# Designing an antibody Fv against a PC4 C-terminal domain protein

The binder covers a stretch of β-sheet and neighbouring loops on the transcriptional coactivator p15 (PC4) C-terminal domain-containing protein from *Anaerovorax* sp. IOR16. This surface offers a glutamate-rich strand, a small hydrophobic patch and exposed backbone for hydrogen bonding.

Target sequence: MSGREREKDRDREITFEVEEHLGIIGTSPTGWKKELNMVAWNGTPAKYDIRDWDEDHSHMSRGVTMNKDEVKSLSEILNGLQLQ

Starting Fv: VH: QVQLVQSGAEVKKPGASVKVSCKASGYTDDSGPVSWVRQAPGQGIEWMGWINEEVDRTNYAQKVQGRVTMTTDRSTSTAYMDLRSLRSDDTAVYYCARRFSVYDDSSGYGRYLQVWGQGTTVTVSS VL: DVVMTQSPLSLPVTLGQPASISCRSSQSLVNIYGQTYFNWFQQRPGQSPRRLIYKVSNRDSGVPDRFSGSGSGTDFTLKISRVEAEDVGFYYCMQDLDGPYTFGGGTKVEIK

Every structure and binding outcome here comes from computer prediction, with nothing measured at the bench. Binder residues carry a VH or VL label, all others belong to the target, and numbering runs sequentially along each chain instead of following an antibody scheme. Each round modifies the template, the best design so far, and is compared with it.

## Round 1

With VH P33K, Y103T and G108Q, the modelled interface deteriorates. In the template, VH Pro33 rests against Glu19, VH Tyr103 lies on Thr44, and VH Gly108 grazes Asn42 and Thr44. The variant cannot be placed reliably, so the responsible change is unclear.

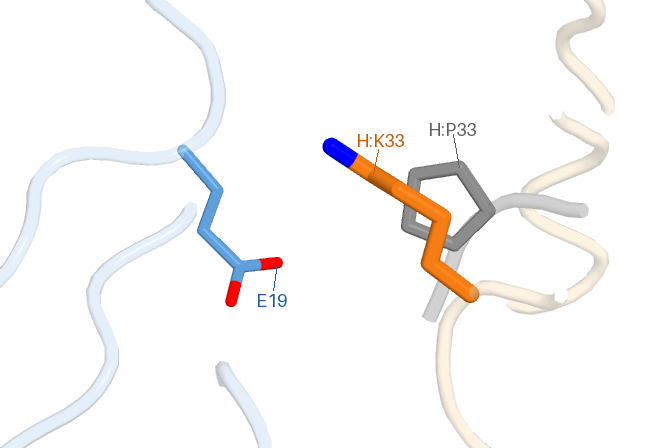
VH P33K beside Glu19, with the old side chain gray, the new one orange and the target's residues blue. Dashes in these pictures mark polar contacts in a single prediction; the description keeps to bonds found in a majority of the models.

## Round 2

VH Y103T and S107E with VL Y33Q are strongly disfavored by the calculation. VL Tyr33 normally sets its ring against Val18, Trp53 and His57 while hydrogen bonding to His21, Glu35 and Asn37. Glutamine is unlikely to do both jobs, making it the leading suspect, although no dependable model confirms this.

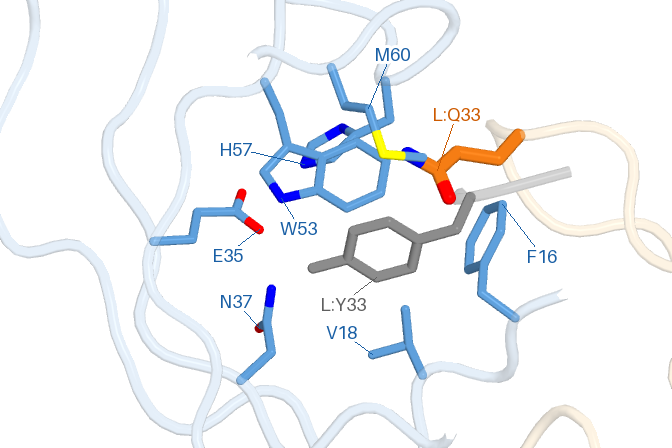
VL Y33Q overlaid on the template's pose, near Val18, Glu35, Asn37, Trp53 and His57.

## Round 3

Combining VH R57T and Y112Q with VL I32S is predicted to destabilize the complex greatly. The template has VH Arg57 paired with Glu20, VL Ile32 against His57, and VH Tyr112 covering Gly43 while bonding to the Thr44 backbone. Smaller side chains plausibly cover less target surface, but their positions are uncertain.

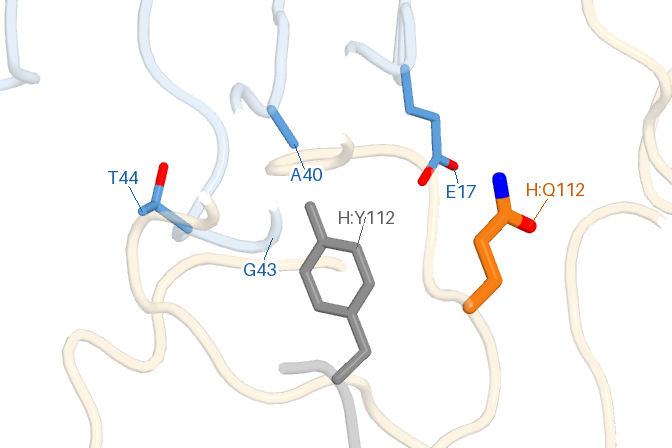
VH Y112Q overlaid on the template's pose, near Glu17, Ala40, Gly43 and Thr44.

## Round 4

VH V55T and R57K plus VL Y37F make the modelled interface deteriorate sharply. VH Val55 occupies the hydrophobic patch of Leu22, Met38 and Tyr48, where threonine's hydroxyl may be costly to bury. The other changes shorten Glu20's partner and remove a hydroxyl that bonds to the Val18 backbone. No trustworthy pose emerges, and the effects cannot be separated.

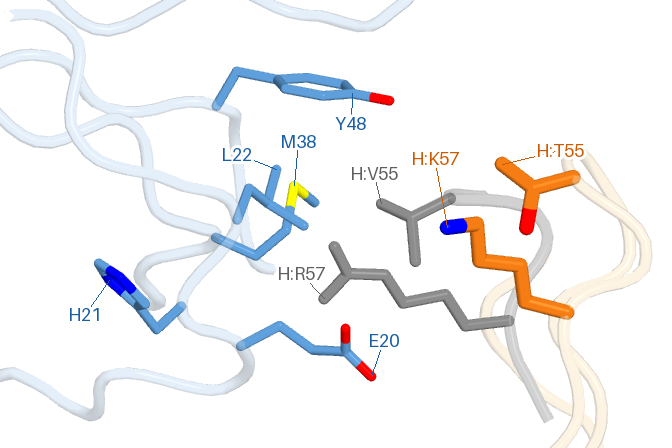
VH V55T and R57K overlaid on the template's pose, near Glu20, Leu22, Met38 and Tyr48.

## Round 5

The calculation heavily disfavors VH G32S with R57L. VH Gly32 only brushes Glu19, whereas VH Arg57 forms a salt bridge with Glu20 and leans on Leu22. Leucine cannot offset the strand's negative charge, and serine may restrict the loop. Both explanations are tentative because the binding geometry is unresolved.

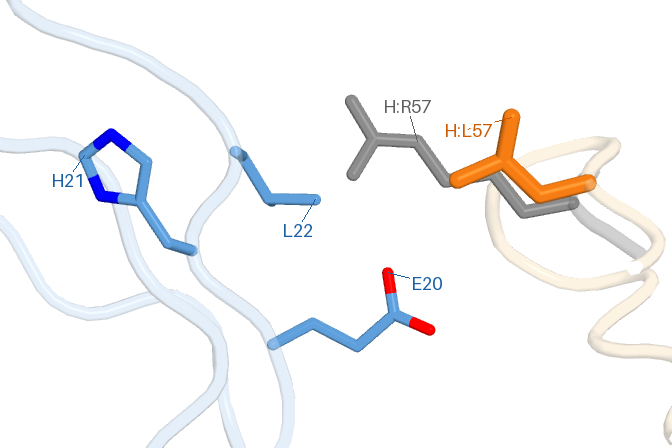
VH R57L overlaid on the template's pose, near Glu20, His21 and Leu22.

## Round 6

VH Y109R with VL I32R is predicted to destabilize the complex. Beforehand, VH Tyr109 lies against Arg12 and Asn42, and VL Ile32 against His57. The arginines have no reliable placement, so contacts do not explain the result.

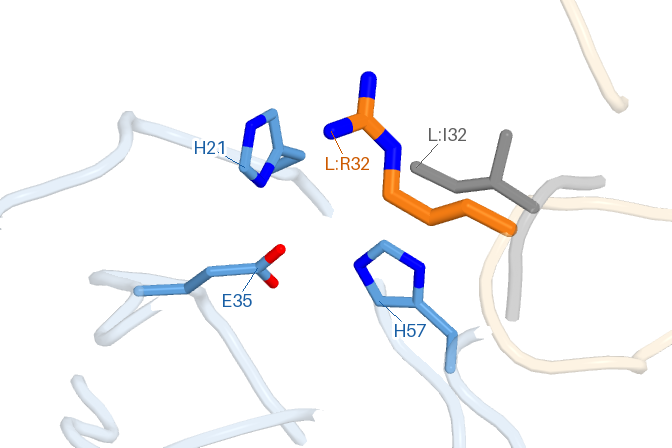
VL I32R beside His21, Glu35 and His57.

## Round 7

After VH V55P and S107L, the modelled interface deteriorates severely. VH Ser107 has no consistent target partner, which points suspicion toward VH position 55. Proline could distort the loop facing Leu22, Met38 and Tyr48, though the model is too uncertain to show it.

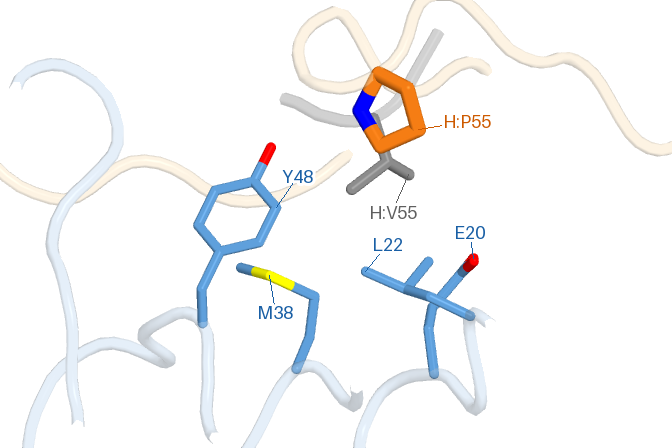
VH V55P overlaid on the template's pose, near Glu20, Leu22, Met38 and Tyr48.

## Round 8

VH E54L, R99H and Y109R are strongly disfavored by the calculation. In the template, VH Glu54 makes backbone hydrogen bonds with Tyr48 and Lys68, and VH Arg99 forms salt bridges with Glu17 and Glu19. Histidine, shorter and mostly neutral, probably cannot maintain those bridges. No convincing pose results, and the starting design remains the template.

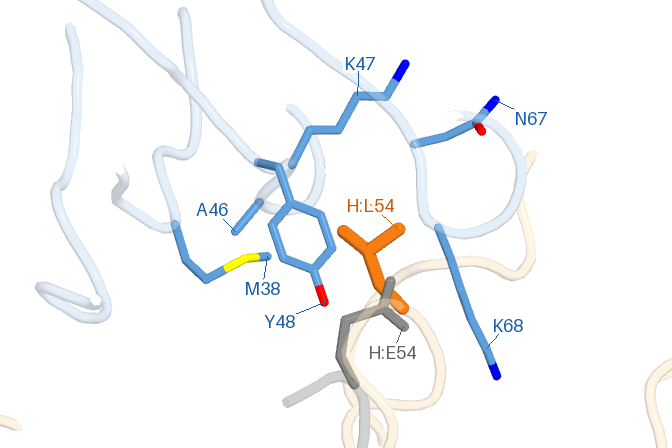
VH E54L beside Met38, Tyr48 and Lys68.

## Round 9

VH P33K and V55I with VL I32R are predicted to stabilize the complex greatly. VH Lys33 keeps the Glu19 contact and takes over the Glu20 salt bridge from VH Arg57. VH Ile55 retains the hydrophobic patch and also reaches Glu20. VL Arg32 stays against His57 and adds packing and a hydrogen bond with His21. Elsewhere, VH Tyr109 gains Glu13 while VH Glu54 loses Lys68.

VH P33K and VL I32R each appear in an earlier disfavored combination, so their context evidently matters. All three changes enter the template.

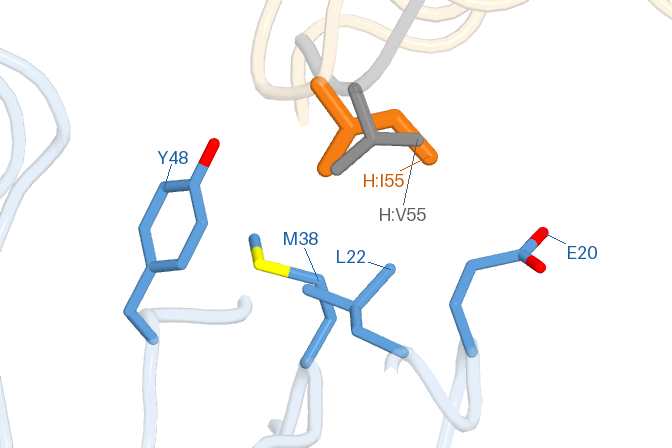
VH V55I beside Glu20, Leu22, Met38 and Tyr48.

## Round 10

The calculation disfavors VH D29N with S101W. VH Asn29 loses the aspartate's contact with Pro45. VH Trp101 still bonds to the Gly43 backbone and spreads over Gly43, Thr44 and Pro45, but the binder shifts and VH Tyr109 leaves Arg12 and Glu13. The extra bulk may cost more than it contributes.

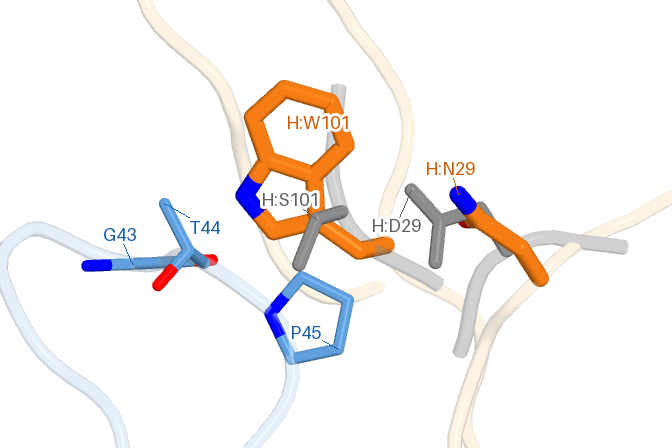
VH S101W and D29N beside Gly43, Thr44 and Pro45.

## Round 11

With VH I55W and S107R plus VL Q35V, the modelled interface deteriorates sharply. Tryptophan may be too large for the patch that VH Ile55 fits, and valine cannot reproduce VL Gln35's hydrogen bonds to the Phe16 and Val18 backbone. Without a credible pose, these remain inferences.

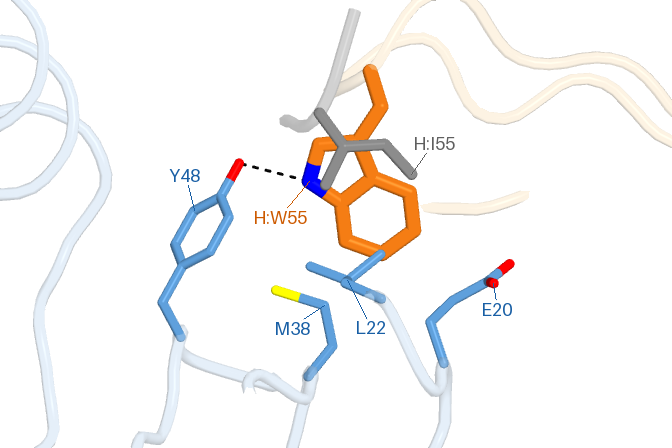
VH I55W beside Glu20, Leu22, Met38 and Tyr48.

## Round 12

With VH D30G, Y109R and G110M, the modelled interface improves. VH Met110 settles against Gly43, replacing the glycine's backbone hydrogen bond with Asn42. VH Arg109 gives up the tyrosine's hold on Arg12, Glu13 and Asn42 for a glancing contact with Glu13, while VH position 30 still skims Pro45. The methionine may help, but the contacts do not clearly explain the gain. All three changes carry forward.

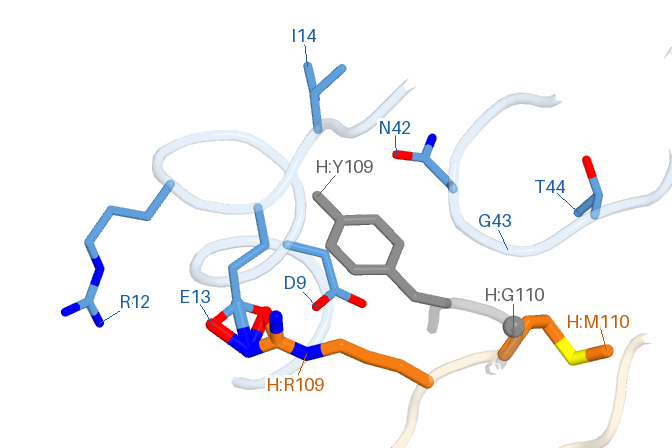
VH Y109R and G110M beside Arg12, Glu13, Asn42 and Gly43.

## Round 13

VH S101V with VL Y37F is predicted to destabilize the complex substantially. Both changes remove a hydroxyl that bonds to target backbone. VH Val101 contacts Gly43, Thr44 and Pro45 without the Gly43 bond, and VL Phe37 only grazes Glu17 and Val18. VH Met110 and VH Tyr112 also lose packing at Gly43 and Thr44 respectively, suggesting a poorer fit around that loop.

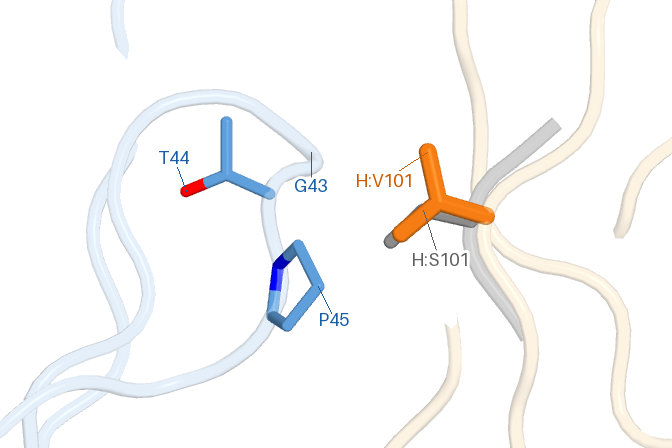
VH S101V beside Gly43, Thr44 and Pro45.

## Round 14

VH G108V with VL N31F is heavily disfavored by the calculation. Neither new side chain engages the target consistently. VL Asn31's faint contact with Val18 disappears, as does VH Tyr112's packing against Thr44. These small losses hardly explain so large a decline, and loop conformation may be involved.

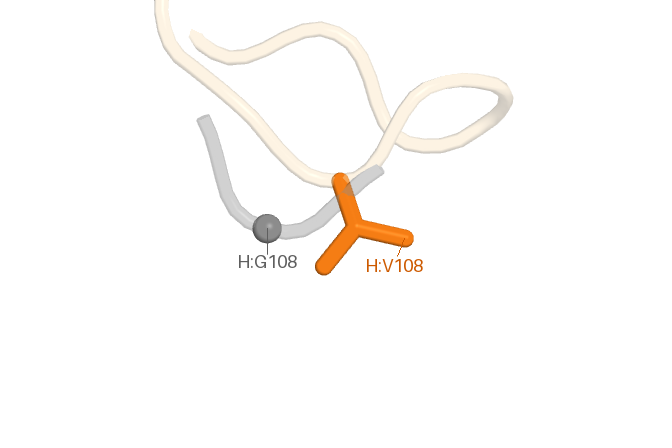
VH G108V, with no target residue near enough to be drawn.

## Round 15

VL N31D with Y37K is favored by the calculation. Neither new residue holds a steady target contact, so VL Tyr37's bond to Val18 is dispensable here. VL Arg32 gains a backbone hydrogen bond with His57, VL Gln35 trades its Phe16 contacts for packing against Val18, and VH Ser101 replaces VH Tyr112 in packing against Thr44. The benefit seems indirect, perhaps helped by lysine's charge near the acidic strand. Both changes join the template.

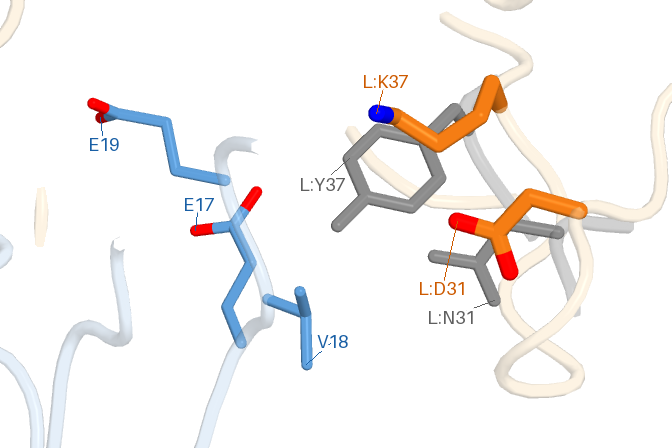
VL Y37K and N31D beside Glu17, Val18 and Glu19.

## Round 16

VH S31D and R99L with VL R32T make the modelled interface deteriorate severely. VH Leu99 loses the salt bridges to Glu17 and Glu19, while VH Asp31 puts negative charge beside Glu19. VL Thr32 keeps the backbone bond with His57 but abandons His21. Every change makes the binder more negative, a likely mismatch for this acidic surface.

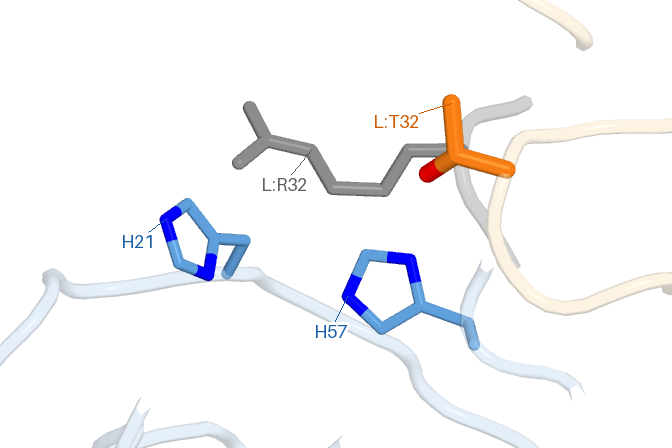
VL R32T beside His21 and His57.

## Round 17

VH S31R, S101D and R109T are predicted to destabilize the complex greatly. VH Arg31 reaches Pro45 as VH Asp29 leaves it, and VH Thr109 lacks the arginine's bond to the Asp11 backbone. VH Asp101 loses the Gly43 hydrogen bond, plausibly because a carboxylate cannot donate one. VH Tyr112 also switches its hydrogen bond from Thr44 to Glu17.

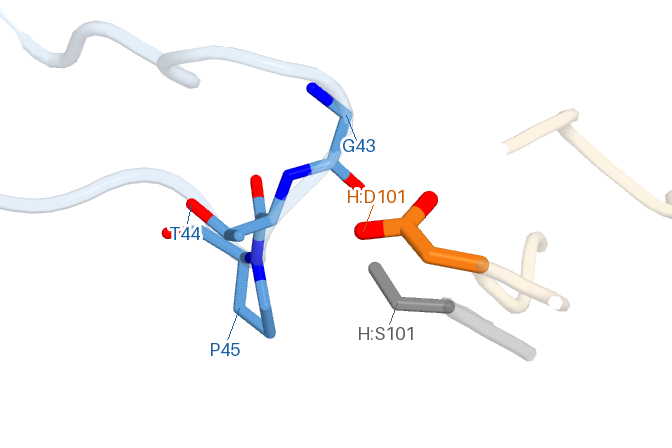
VH S101D beside Gly43, Thr44 and Pro45.

## What this target wants

The best design is the round 15 template, strongly favored by the calculation over the start. It carries VH D30G, P33K, V55I, Y109R and G110M with VL N31D, I32R and Y37K, and its interface is modelled with confidence.

Final Fv: VH: QVQLVQSGAEVKKPGASVKVSCKASGYTDGSGKVSWVRQAPGQGIEWMGWINEEIDRTNYAQKVQGRVTMTTDRSTSTAYMDLRSLRSDDTAVYYCARRFSVYDDSSGRMRYLQVWGQGTTVTVSS VL: DVVMTQSPLSLPVTLGQPASISCRSSQSLVDRYGQTKFNWFQQRPGQSPRRLIYKVSNRDSGVPDRFSGSGSGTDFTLKISRVEAEDVGFYYCMQDLDGPYTFGGGTKVEIK

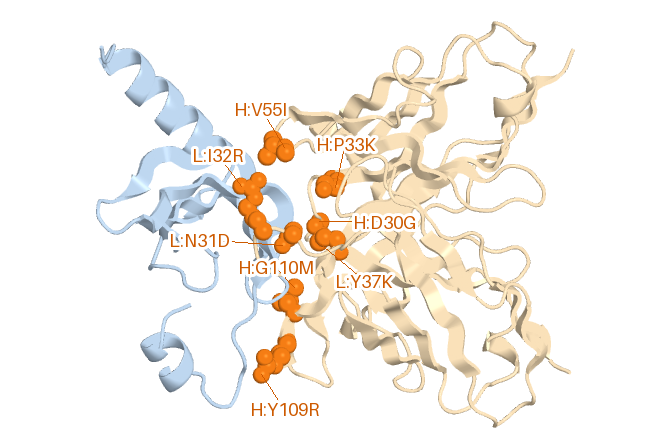
The final complex, with the target pale blue, the binder pale orange and side chains that differ from the start as orange spheres.

Because changes always come in groups, preferences at single positions are inferred. Along the acidic strand, the predictions favor long, positive side chains: VH Arg99 for Glu17 and Glu19, and VH Lys33 for Glu20. On the Leu22, Met38 and Tyr48 patch, they favor a medium, branched hydrophobe, VH Ile55.

At the Gly43 to Pro45 loop, the favored arrangement is a small hydrogen bond donor, VH Ser101, supported by VH Met110 and VH Tyr112. In the light chain, VL Tyr33 supplies both aromatic packing and hydrogen bonds, VL Arg32 spans His21 and His57, and VL Gln35 bonds to the Val18 backbone.

The predictions disfavor combinations that strip positive charge from the binder opposite the glutamates, replace VL Tyr33 with glutamine, put threonine, proline or tryptophan at VH position 55, or exchange VH Ser101 for a bulky, nonpolar or acidic residue.